Scientist: The target is a gammaproteobacterial methylated-DNA--[protein]-cysteine S-methyltransferase, a DNA repair protein. Its site consists mostly of helices and loops, and our starting template is a 67-residue minibinder with three helices.

Target sequence: MNITISQNNTGKPDSQIRFTTGACQLGWLLVATKPSGICAIALGDDPDNLTTGFQNKFPDAKYIDSAPEFEHIFATLRKFIDMPEQGLALTLDTGGTPFQQRVWQALREIPVGATASYSDIARRIGSPNSARAVASACAANPLAIAIPCHRVLSIDGKLSGYRWGLERKAALLRREEMQHKSETPRQ

Starting binder sequence: QKLSSQELQSLVTEFLEKADQIESKLGEEGKEIIKKLVLIVLRIMFEYYDDPENKHFLNVIIEQYEQ

In silico complex, binder last:
Amino acid sequence: MNITISQNNTGKPDSQIRFTTGACQLGWLLVATKPSGICAIALGDDPDNLTTGFQNKFPDAKYIDSAPEFEHIFATLRKFIDMPEQGLALTLDTGGTPFQQRVWQALREIPVGATASYSDIARRIGSPNSARAVASACAANPLAIAIPCHRVLSIDGKLSGYRWGLERKAALLRREEMQHKSETPRQ
Amino acid sequence: QKLSSQELQSLVTEFLEKADQIESKLGEEGKEIIKKLVLIVLRIMFEYYDDPENKHFLNVIIEQYEQ
């Protein structure tokens, strides 16, 4: 068990985080970046609440009022919400433990329009008895939509926890189902 | 000293991974004992952390674990 506990406010990790908010089809996005890539994507109804919540967690992060790199990121994310099958051409820095990273990678492999159970993901990562730990990793997902934890359901098919609200989870699933249907009858 | 949200979430995930591994090696009575101990730890953490994000994260996990 290798847990590296970073000291808060060492003056380096959080001070390199830049973030802002922007509107999208699901309300508002918060996006945060490090030099290594996008390290947070969150969804919410109120950009001031998103900003305050993120700043409380990362006191040294720098709010950016306007910058071209964020405009590009938001445009890319808005397009991705509409057309997730085209992929996401952005550099991501998820962080996380090796187990969390295995879970998040497996989530990215769930096709648009498909779903998986927590037990399915546990089996795919080679840890078939770890469904509850998988659920914990899903709840810890730092990157809304880019890591598609909205595609994971309980084994009975019920919508279960989504970090950014069950209504958004349902909306994402409906949009992905509709996109899948619109390609029928391609043959 | 309290852990950051990211550190807490990583620790809880690792804790559950270990608990799942131990549980898989036990009979039904042993599994119930591990389940109760895990829930006790999670509820203590829930009371210790005051911020809404950590409370929400822990509550979601507690609810899933009670199923």
């Amino acid at each position: 068990m290798n847990i590296t506990i970073s000291q808060n406010n060492t003056g380096k990790p959080d001070s390199q985080i830049r973030f802002t908010t922007g509107a999208c089809q699901l309300g508002w996005l918060l996006v945060a970046t490090k030099p290594s890539g996008i390290c947070a994507i969150a969804l919410g109804d109120d950009p001031d609440n998103l900003t305050t919540g993120f700043q409380n967690k990362f006191p040294d992060a720098k709010y950016i009022d306007s910058a071209p790199e964020f405009e590009h990121i938001f445009a890319t994310l808005r397009k991705f919400i509409d057309m997730p099958e085209q992929g996401l051409a952005l550099t991501l820095d998820t962080g996380g433990t090796p187990f969390q990273q295995r879970v998040w990678q497996a989530l990215r492999e769930i096709p648009v329009g498909a779903t998986a159970s927590y037990s399915d993901i546990a089996r795919r990562i080679g840890s078939p008895n770890s469904a509850r730990a998988v659920a914990s990793a899903c709840a810890a997902n730092p990157l809304a939509i880019a890591i598609p934890c909205h595609r994971v359901l309980s084994i009975d098919g019920k919508l279960s926890g989504y970090r950014w609200g069950l209504e958004r989870k349902a909306a994402l699933l409906r949009r992905e189902e509709m996109q899948h249907k619109s390609e029928t009858p391609r043959q | 000293q309290k852990l950051s949200s990211q550190e807490l979430q990583s620790l809880v995930t690792e804790f559950l991974e270990k608990a799942d591994q131990i549980e898989s090696k036990l009979g039904e009575e042993g599994k119930e004992i591990i389940k109760k101990l895990v829930l006790i730890v999670l509820r203590i953490m829930f009371e210790y952390y005051d911020d809404p994000e950590n409370k929400h994260f822990l509550n979601v996990i507690i609810e899933q674990y009670e199923q």

How do they meet?

Colleague: Binder helix 1 runs past target Phe99, Gln100 and the stretch from Asn129 to Ala140. Helix 3 shares part of that stretch and reaches target Lys57 and Arg163. All structures and binding changes here are computed predictions, with nothing measured in the lab.

Scientist: In your view, is p.Leu3Tyr/p.Glu7Tyr/p.Asp20Lys/p.Glu53Asp a gain or a loss for binding?

Colleague: A large predicted loss. In the template, binder Asp20 rests against target Asn129 and Ser130 and hydrogen-bonds to the Ala133 backbone, while binder Glu53 forms salt bridges with target Lys57 and Arg163. Lysine reverses the former's charge and aspartate shortens the latter's reach. Either could matter, but this design cannot be placed reliably on the target.

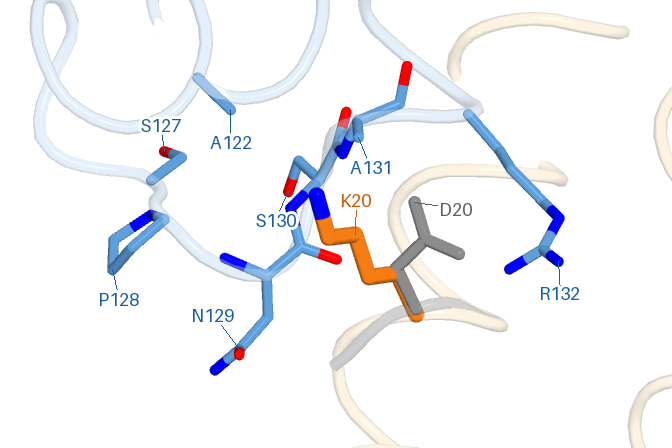
The p.Asp20Lys edit is overlaid on the template's pose, with the old side chain gray, the new one orange and target residues, including Asn129, Ser130 and Arg132, blue. Throughout, dashed lines are the polar contacts of just the one model drawn; a bond that most other predictions lack is treated as absent in the text.

Scientist: Is it true that p.Lys35Arg would leave binding unaffected?

Colleague: Yes, essentially unaffected in the prediction. Binder Lys35, on helix 2, has no lasting target contact. Arginine comes near the similarly charged target Arg132, apparently at little cost. The template keeps lysine.

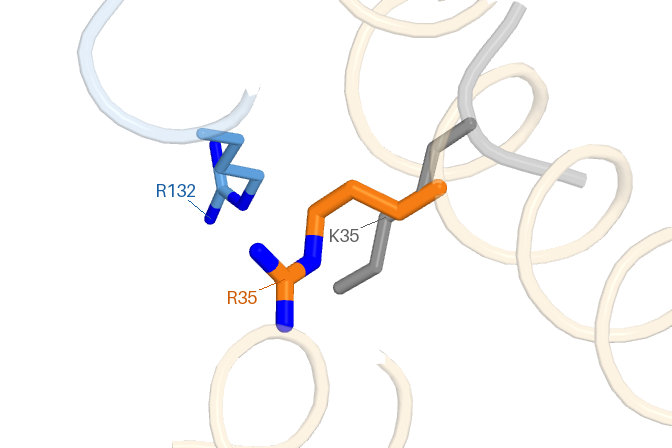
The p.Lys35Arg edit is shown with target Arg132.

Scientist: What happens to binding with p.Gln9Phe/p.Leu16Lys/p.Lys18Glu/p.Phe57Leu?

Colleague: It likely drops sharply, and no dependable pose emerges. In the template, binder Gln9 lies against target Ala140, binder Leu16 against target Arg132 and Ala133, and binder Phe57 against target Ala139. Placing lysine beside that arginine may be unfavorable, but the edits' effects cannot be separated.

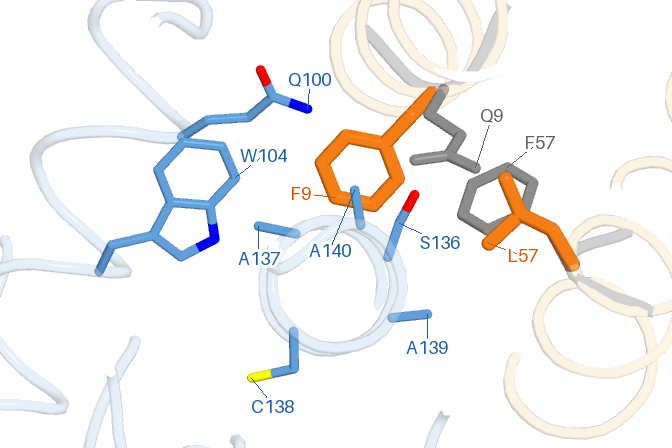
The p.Gln9Phe/p.Phe57Leu edits are overlaid on the template's pose near target Gln100, Ala139 and Ala140.

Scientist: True or false: p.Val12Thr would cost some binding.

Colleague: False; predicted binding is retained. Binder position 12, on helix 1, only grazes target Ser136 with either of these similarly shaped residues. Binder His56 picks up contact with target Arg163, but the template stays as it is.

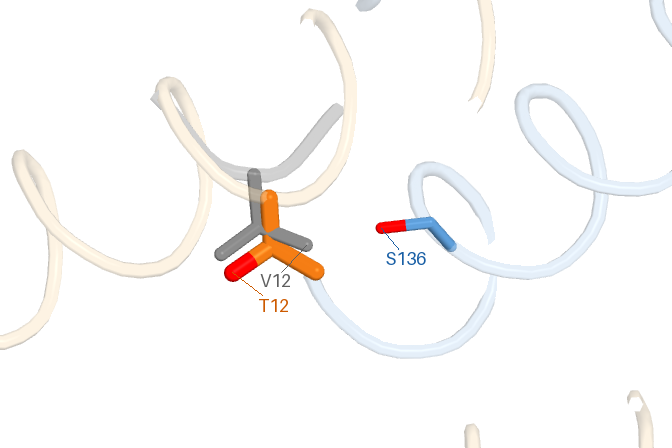
The p.Val12Thr edit is shown with target Ser136.

Scientist: Does p.Gln9Val/p.Leu16Glu/p.Glu17Leu/p.Gln64Phe hurt or help binding?

Colleague: It is predicted to hurt. The edits alter the binder residues resting on target Ala140, Arg132, Ala133 and Phe99, along with binder Gln64, which skims target Tyr118. Binder position 16 again becomes charged, so it may prefer a nonpolar side chain, although the pose is too uncertain to confirm that.

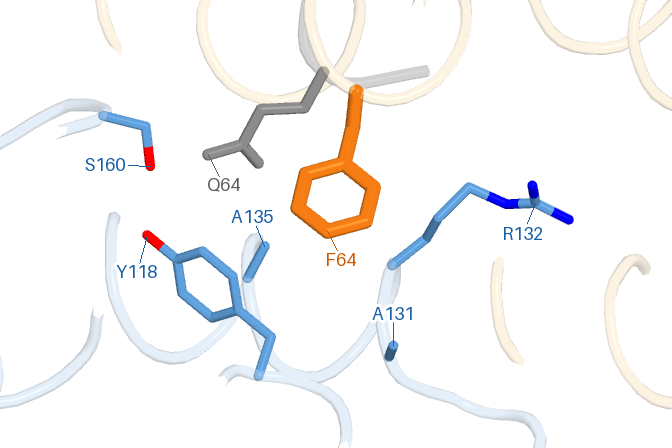
The p.Gln64Phe edit is shown with target Tyr118, Ala135 and Ser160.

Scientist: Indicate whether p.Glu7Lys/p.Leu16Lys/p.Asp20Glu/p.His56Phe raises, lowers or preserves binding.

Colleague: It lowers predicted binding greatly. Binder Leu16 gives way to a charge once more, and glutamate at binder position 20 may overshoot the target backbone that aspartate reaches. Both ideas rest on the old contacts, since the new ones are unresolved.

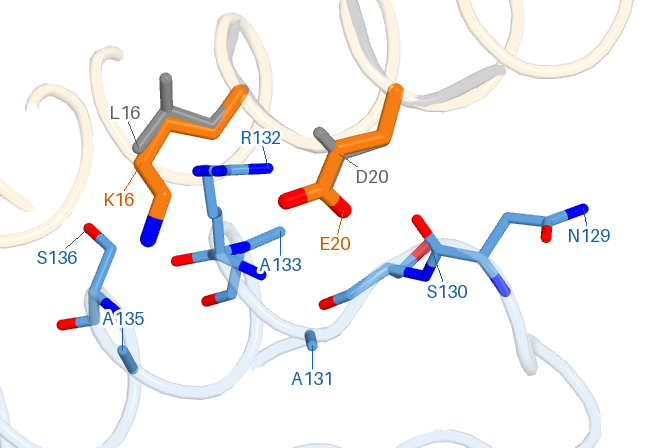
The p.Leu16Lys/p.Asp20Glu edits are overlaid on the template's pose near target Ser130, Arg132 and Ala133.

Scientist: Would you call p.Ile61Phe a gain or a loss?

Colleague: Seemingly a loss, as modelled. Binder Ile61, on helix 3, sits against target Ser136. With phenylalanine the binder has no convincing placement, which suggests that the ring is too bulky for this spot.

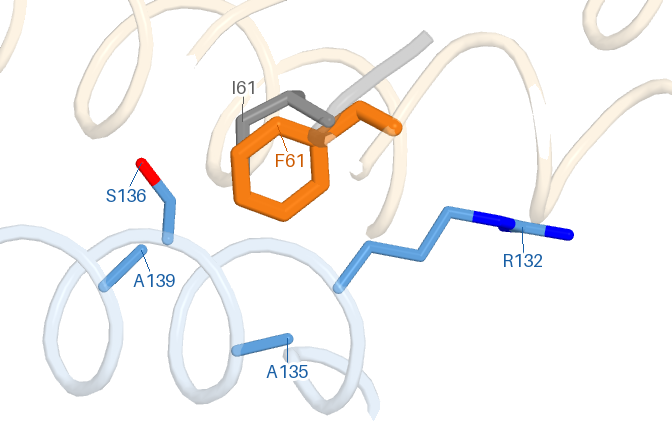
The p.Ile61Phe edit is shown with target Arg132, Ala135, Ser136 and Ala139.

Scientist: Would p.Asp20Phe leave binding unaffected?

Colleague: No, binding is expected to fall steeply. The pose becomes unreliable, and this time the change at binder Asp20 stands alone. A carboxylate can accept hydrogen bonds from backbone amides and a phenyl ring cannot replace it, so losing the bond to target Ala133 is a plausible cause.

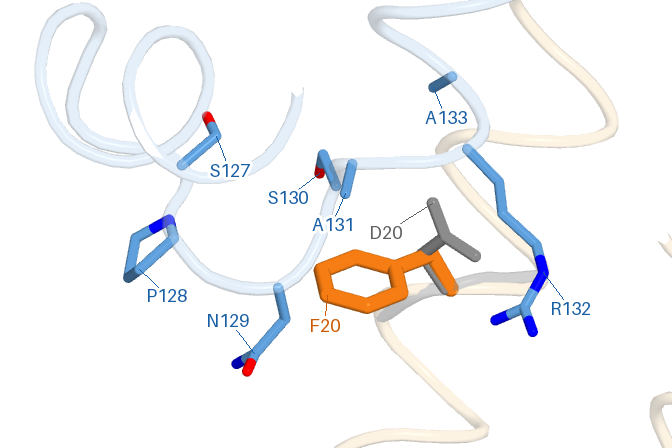
The p.Asp20Phe edit is overlaid on the template's pose near target Asn129, Ser130 and Ala133.

Scientist: What happens to binding with p.Glu53Ala?

Colleague: It likely goes down. Binder Glu53, on helix 3, leans on target Lys57 and pairs with the charges of Lys57 and Arg163, whereas alanine scarcely reaches that lysine. The cost could come from lost packing, lost charge or both.

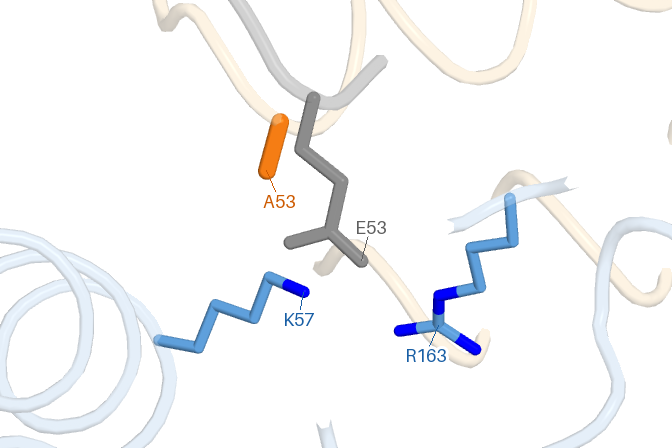
The p.Glu53Ala edit is shown with target Lys57 and Arg163.

Scientist: True or false: p.Gln64Ile would weaken binding.

Colleague: False; computed binding holds. On binder helix 3, isoleucine turns glancing contact with target Tyr118 and Ala135 into real packing. Other contacts appear, including a salt bridge from binder Asp20 to target Arg132, yet they bring no clear benefit, and the edit is not kept.

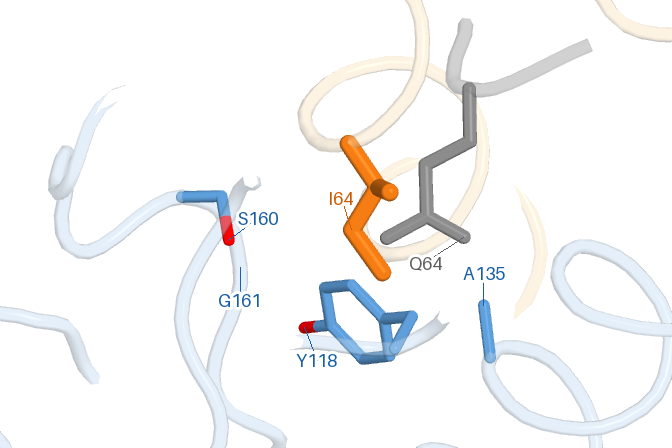
The p.Gln64Ile edit is shown with target Tyr118, Ala135 and Ser160.

Scientist: Say whether p.Glu7Val/p.Leu16Met/p.Glu53Arg/p.Phe57Val hurts or helps.

Colleague: Neither, by prediction, so the template stands. Binder Met16 and Val57 keep nonpolar contact with target Ala133 and Ala139, respectively. Binder Arg53 loses the salt bridges but lies against target Lys57 and Arg163 despite their like charge. That packing may compensate, as may new salt bridges from binder Asp51 to target Lys57 and binder Asp20 to target Arg132.

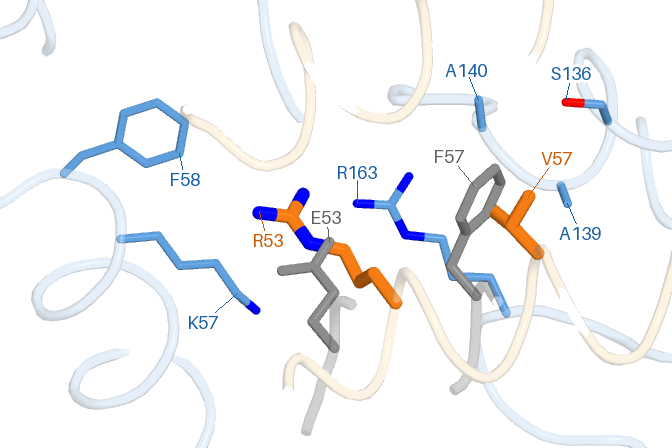
The p.Glu53Arg/p.Phe57Val edits are shown with target Lys57, Ala139 and Arg163.

Scientist: Does p.Ser10Asp/p.Ile44Phe/p.Glu47Gln/p.Ile61Val raise, lower or preserve binding?

Colleague: It preserves modelled binding, and nothing is carried forward. Binder Asp10 keeps serine's hydrogen bond to target Gln100 and adds contact with target Thr97, while the helix 2 edits stay off the interface. Binder Val61 still meets target Ser136, so that spot seems to tolerate a smaller side chain better than a larger one.

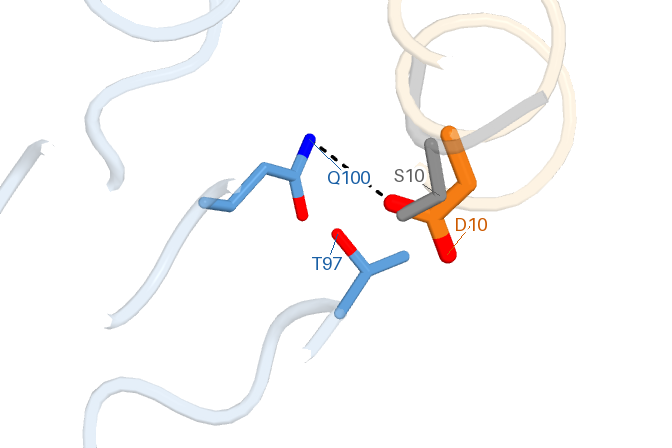
The p.Ser10Asp edit is shown with target Thr97 and Gln100.

Scientist: Is p.Phe57Leu alone a gain or a loss?

Colleague: A predicted loss. Binder Leu57 still touches target Ala139, while binder Thr13 stops packing against target Ser136. However, the previous two designs lose that packing without penalty, and one has valine at binder position 57, so the contacts do not explain this result.

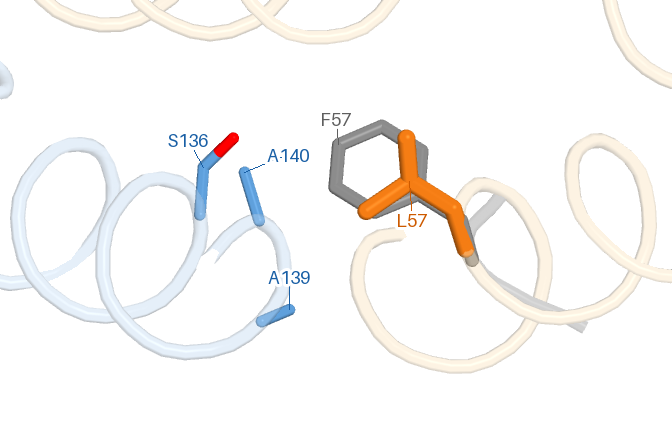
The p.Phe57Leu edit is shown with target Ser136, Ala139 and Ala140.

Scientist: Is it true that p.His56Trp would leave binding unchanged?

Colleague: No, predicted binding rises greatly, and this design becomes the template. Binder His56, on helix 3, only brushes target Tyr162, whereas tryptophan settles against target Ala139, Tyr162 and Arg163. Its broad ring probably covers a surface that histidine cannot span, and indole suits methyl, aromatic and arginine neighbors alike. Binder Phe57 also gains contact with target Ser136.

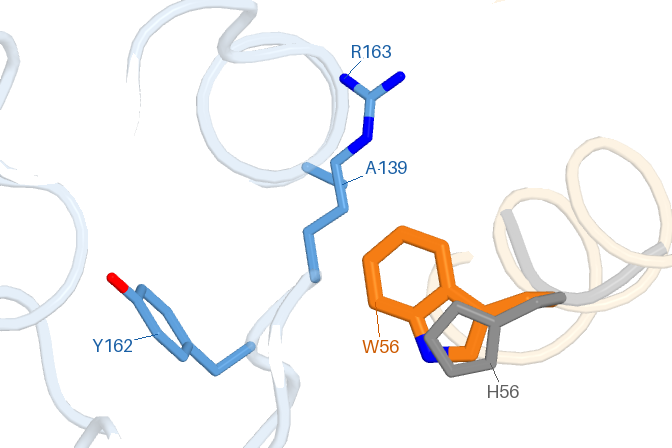
The p.His56Trp edit is shown with target Ala139, Tyr162 and Arg163.

Scientist: What happens when p.Ser5Thr/p.Gln6Arg/p.Gln9Met/p.Ser10Asn is added to that template?

Colleague: Binding likely goes up, and these helix 1 edits are all kept. Binder Thr5 hydrogen-bonds to target Lys57, which serine hardly reaches. Binder Met9, flexible and nonpolar, retains target Ala140 and extends to Arg163. Binder Asn10 holds the hydrogen bond to target Gln100 and adds contact with Thr97. Binder position 6 gives up packing against target Phe58 for faint contacts, and binder Asp51 gains a salt bridge to target Lys57. Wider coverage may explain the gain, but no single edit can be credited.

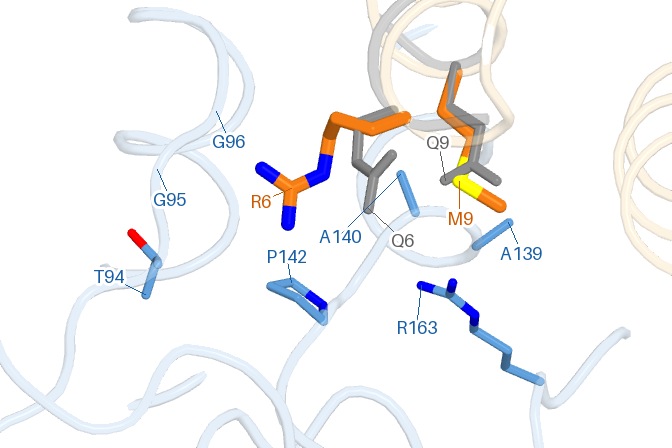
The p.Gln6Arg/p.Gln9Met edits are shown with target Thr94, Gly95, Ala140, Pro142 and Arg163.

Scientist: True or false: p.Lys35Arg/p.Asn54Asp/p.Val60Gln/p.Gln64Leu would cost some binding.

Colleague: False; it gains predicted binding and becomes the template. Binder Asp54 forms a salt bridge with target Lys57, which asparagine merely grazes, and binder position 35 no longer holds a positive charge near target Arg132. Binder Gln60 skims target Gly161 as valine does, while binder Leu64 keeps target Tyr118 but loses Ala135. Better charge matching is a reasonable inference for the group as a whole.

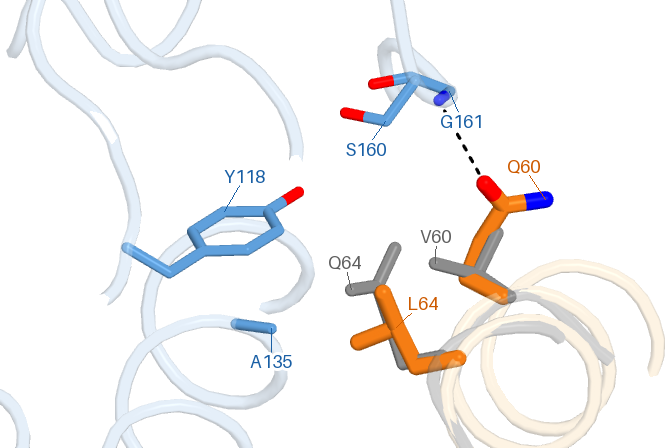
The p.Val60Gln/p.Gln64Leu edits are shown with target Tyr118, Ala135 and Gly161.

Scientist: Does p.Glu63Lys hurt or help?

Colleague: Neither, as computed, so the template keeps glutamate. Binder position 63 is on helix 3, but neither side chain engages the target, which is probably why the charge reversal matters so little.

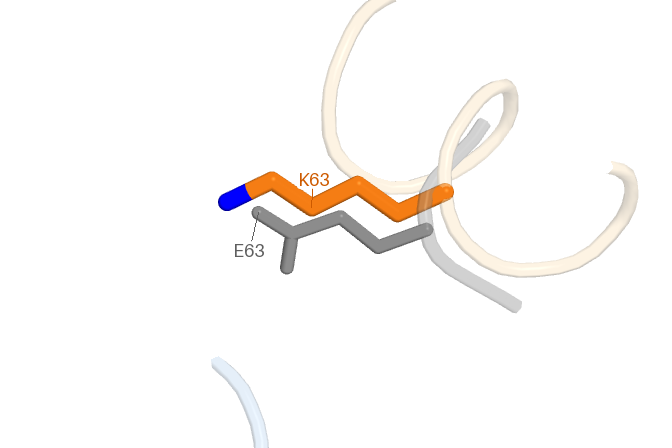
The p.Glu63Lys edit is shown with no target residue close enough to draw.

Scientist: Indicate whether p.Leu39Lys raises, lowers or preserves binding.

Colleague: It is expected to preserve it, and is not adopted. Binder position 39, on helix 2, has no persistent target contact before or after. Binder Leu64 loses its packing against target Tyr118 without evident cost.

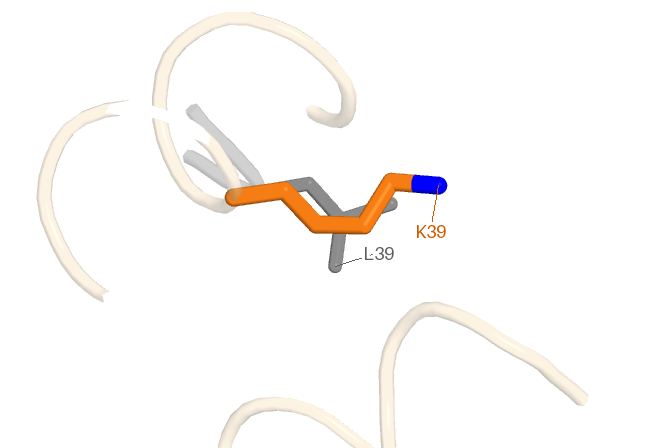
The p.Leu39Lys edit is shown with no target residue in drawing range.

Scientist: Which design is best overall?

Colleague: The one combining p.His56Trp, p.Ser5Thr/p.Gln6Arg/p.Gln9Met/p.Ser10Asn and p.Lys35Arg/p.Asn54Asp/p.Val60Gln/p.Gln64Leu. Its predicted binding is far better than the starting design's, and its interface is modelled with confidence.

Final binder sequence: QKLSTRELMNLVTEFLEKADQIESKLGEEGKEIIRKLVLIVLRIMFEYYDDPEDKWFLNQIIELYEQ

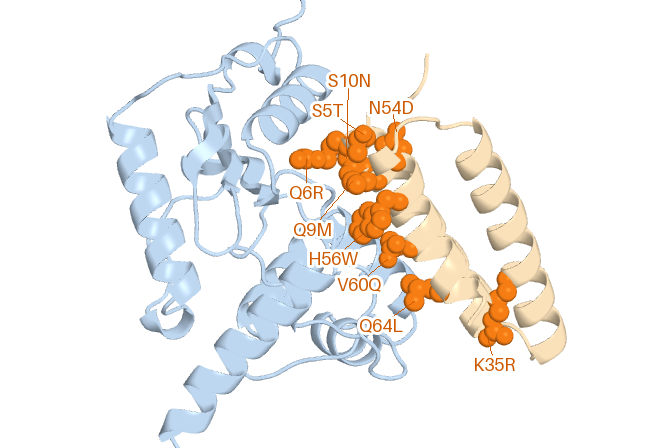
The whole final complex is shown with the target pale blue, the binder pale orange and the side chains that differ from the start as orange spheres.

Scientist: So what does this target want from a binder?

Colleague: The predictions most clearly favor tryptophan at binder position 56, across target Ala139, Tyr162 and Arg163, and aspartate at binder position 20, bonded to the backbone of target Arg132 and Ala133. Single edits also support binder Phe57 over target Ala139, an aliphatic residue such as binder Ile61 against target Ser136, and a long side chain such as binder Glu53 reaching target Lys57 and Arg163.

With less certainty, because the evidence comes from grouped edits, they favor acidic binder residues at 51 and 54 around target Lys57, hydrogen-bonding residues at binder positions 5 and 10, and nonpolar ones at 9 and 16. They argue against giving the binder phenylalanine at 20 or 61, alanine at 53, leucine at 57 and, tentatively, a charge at 16.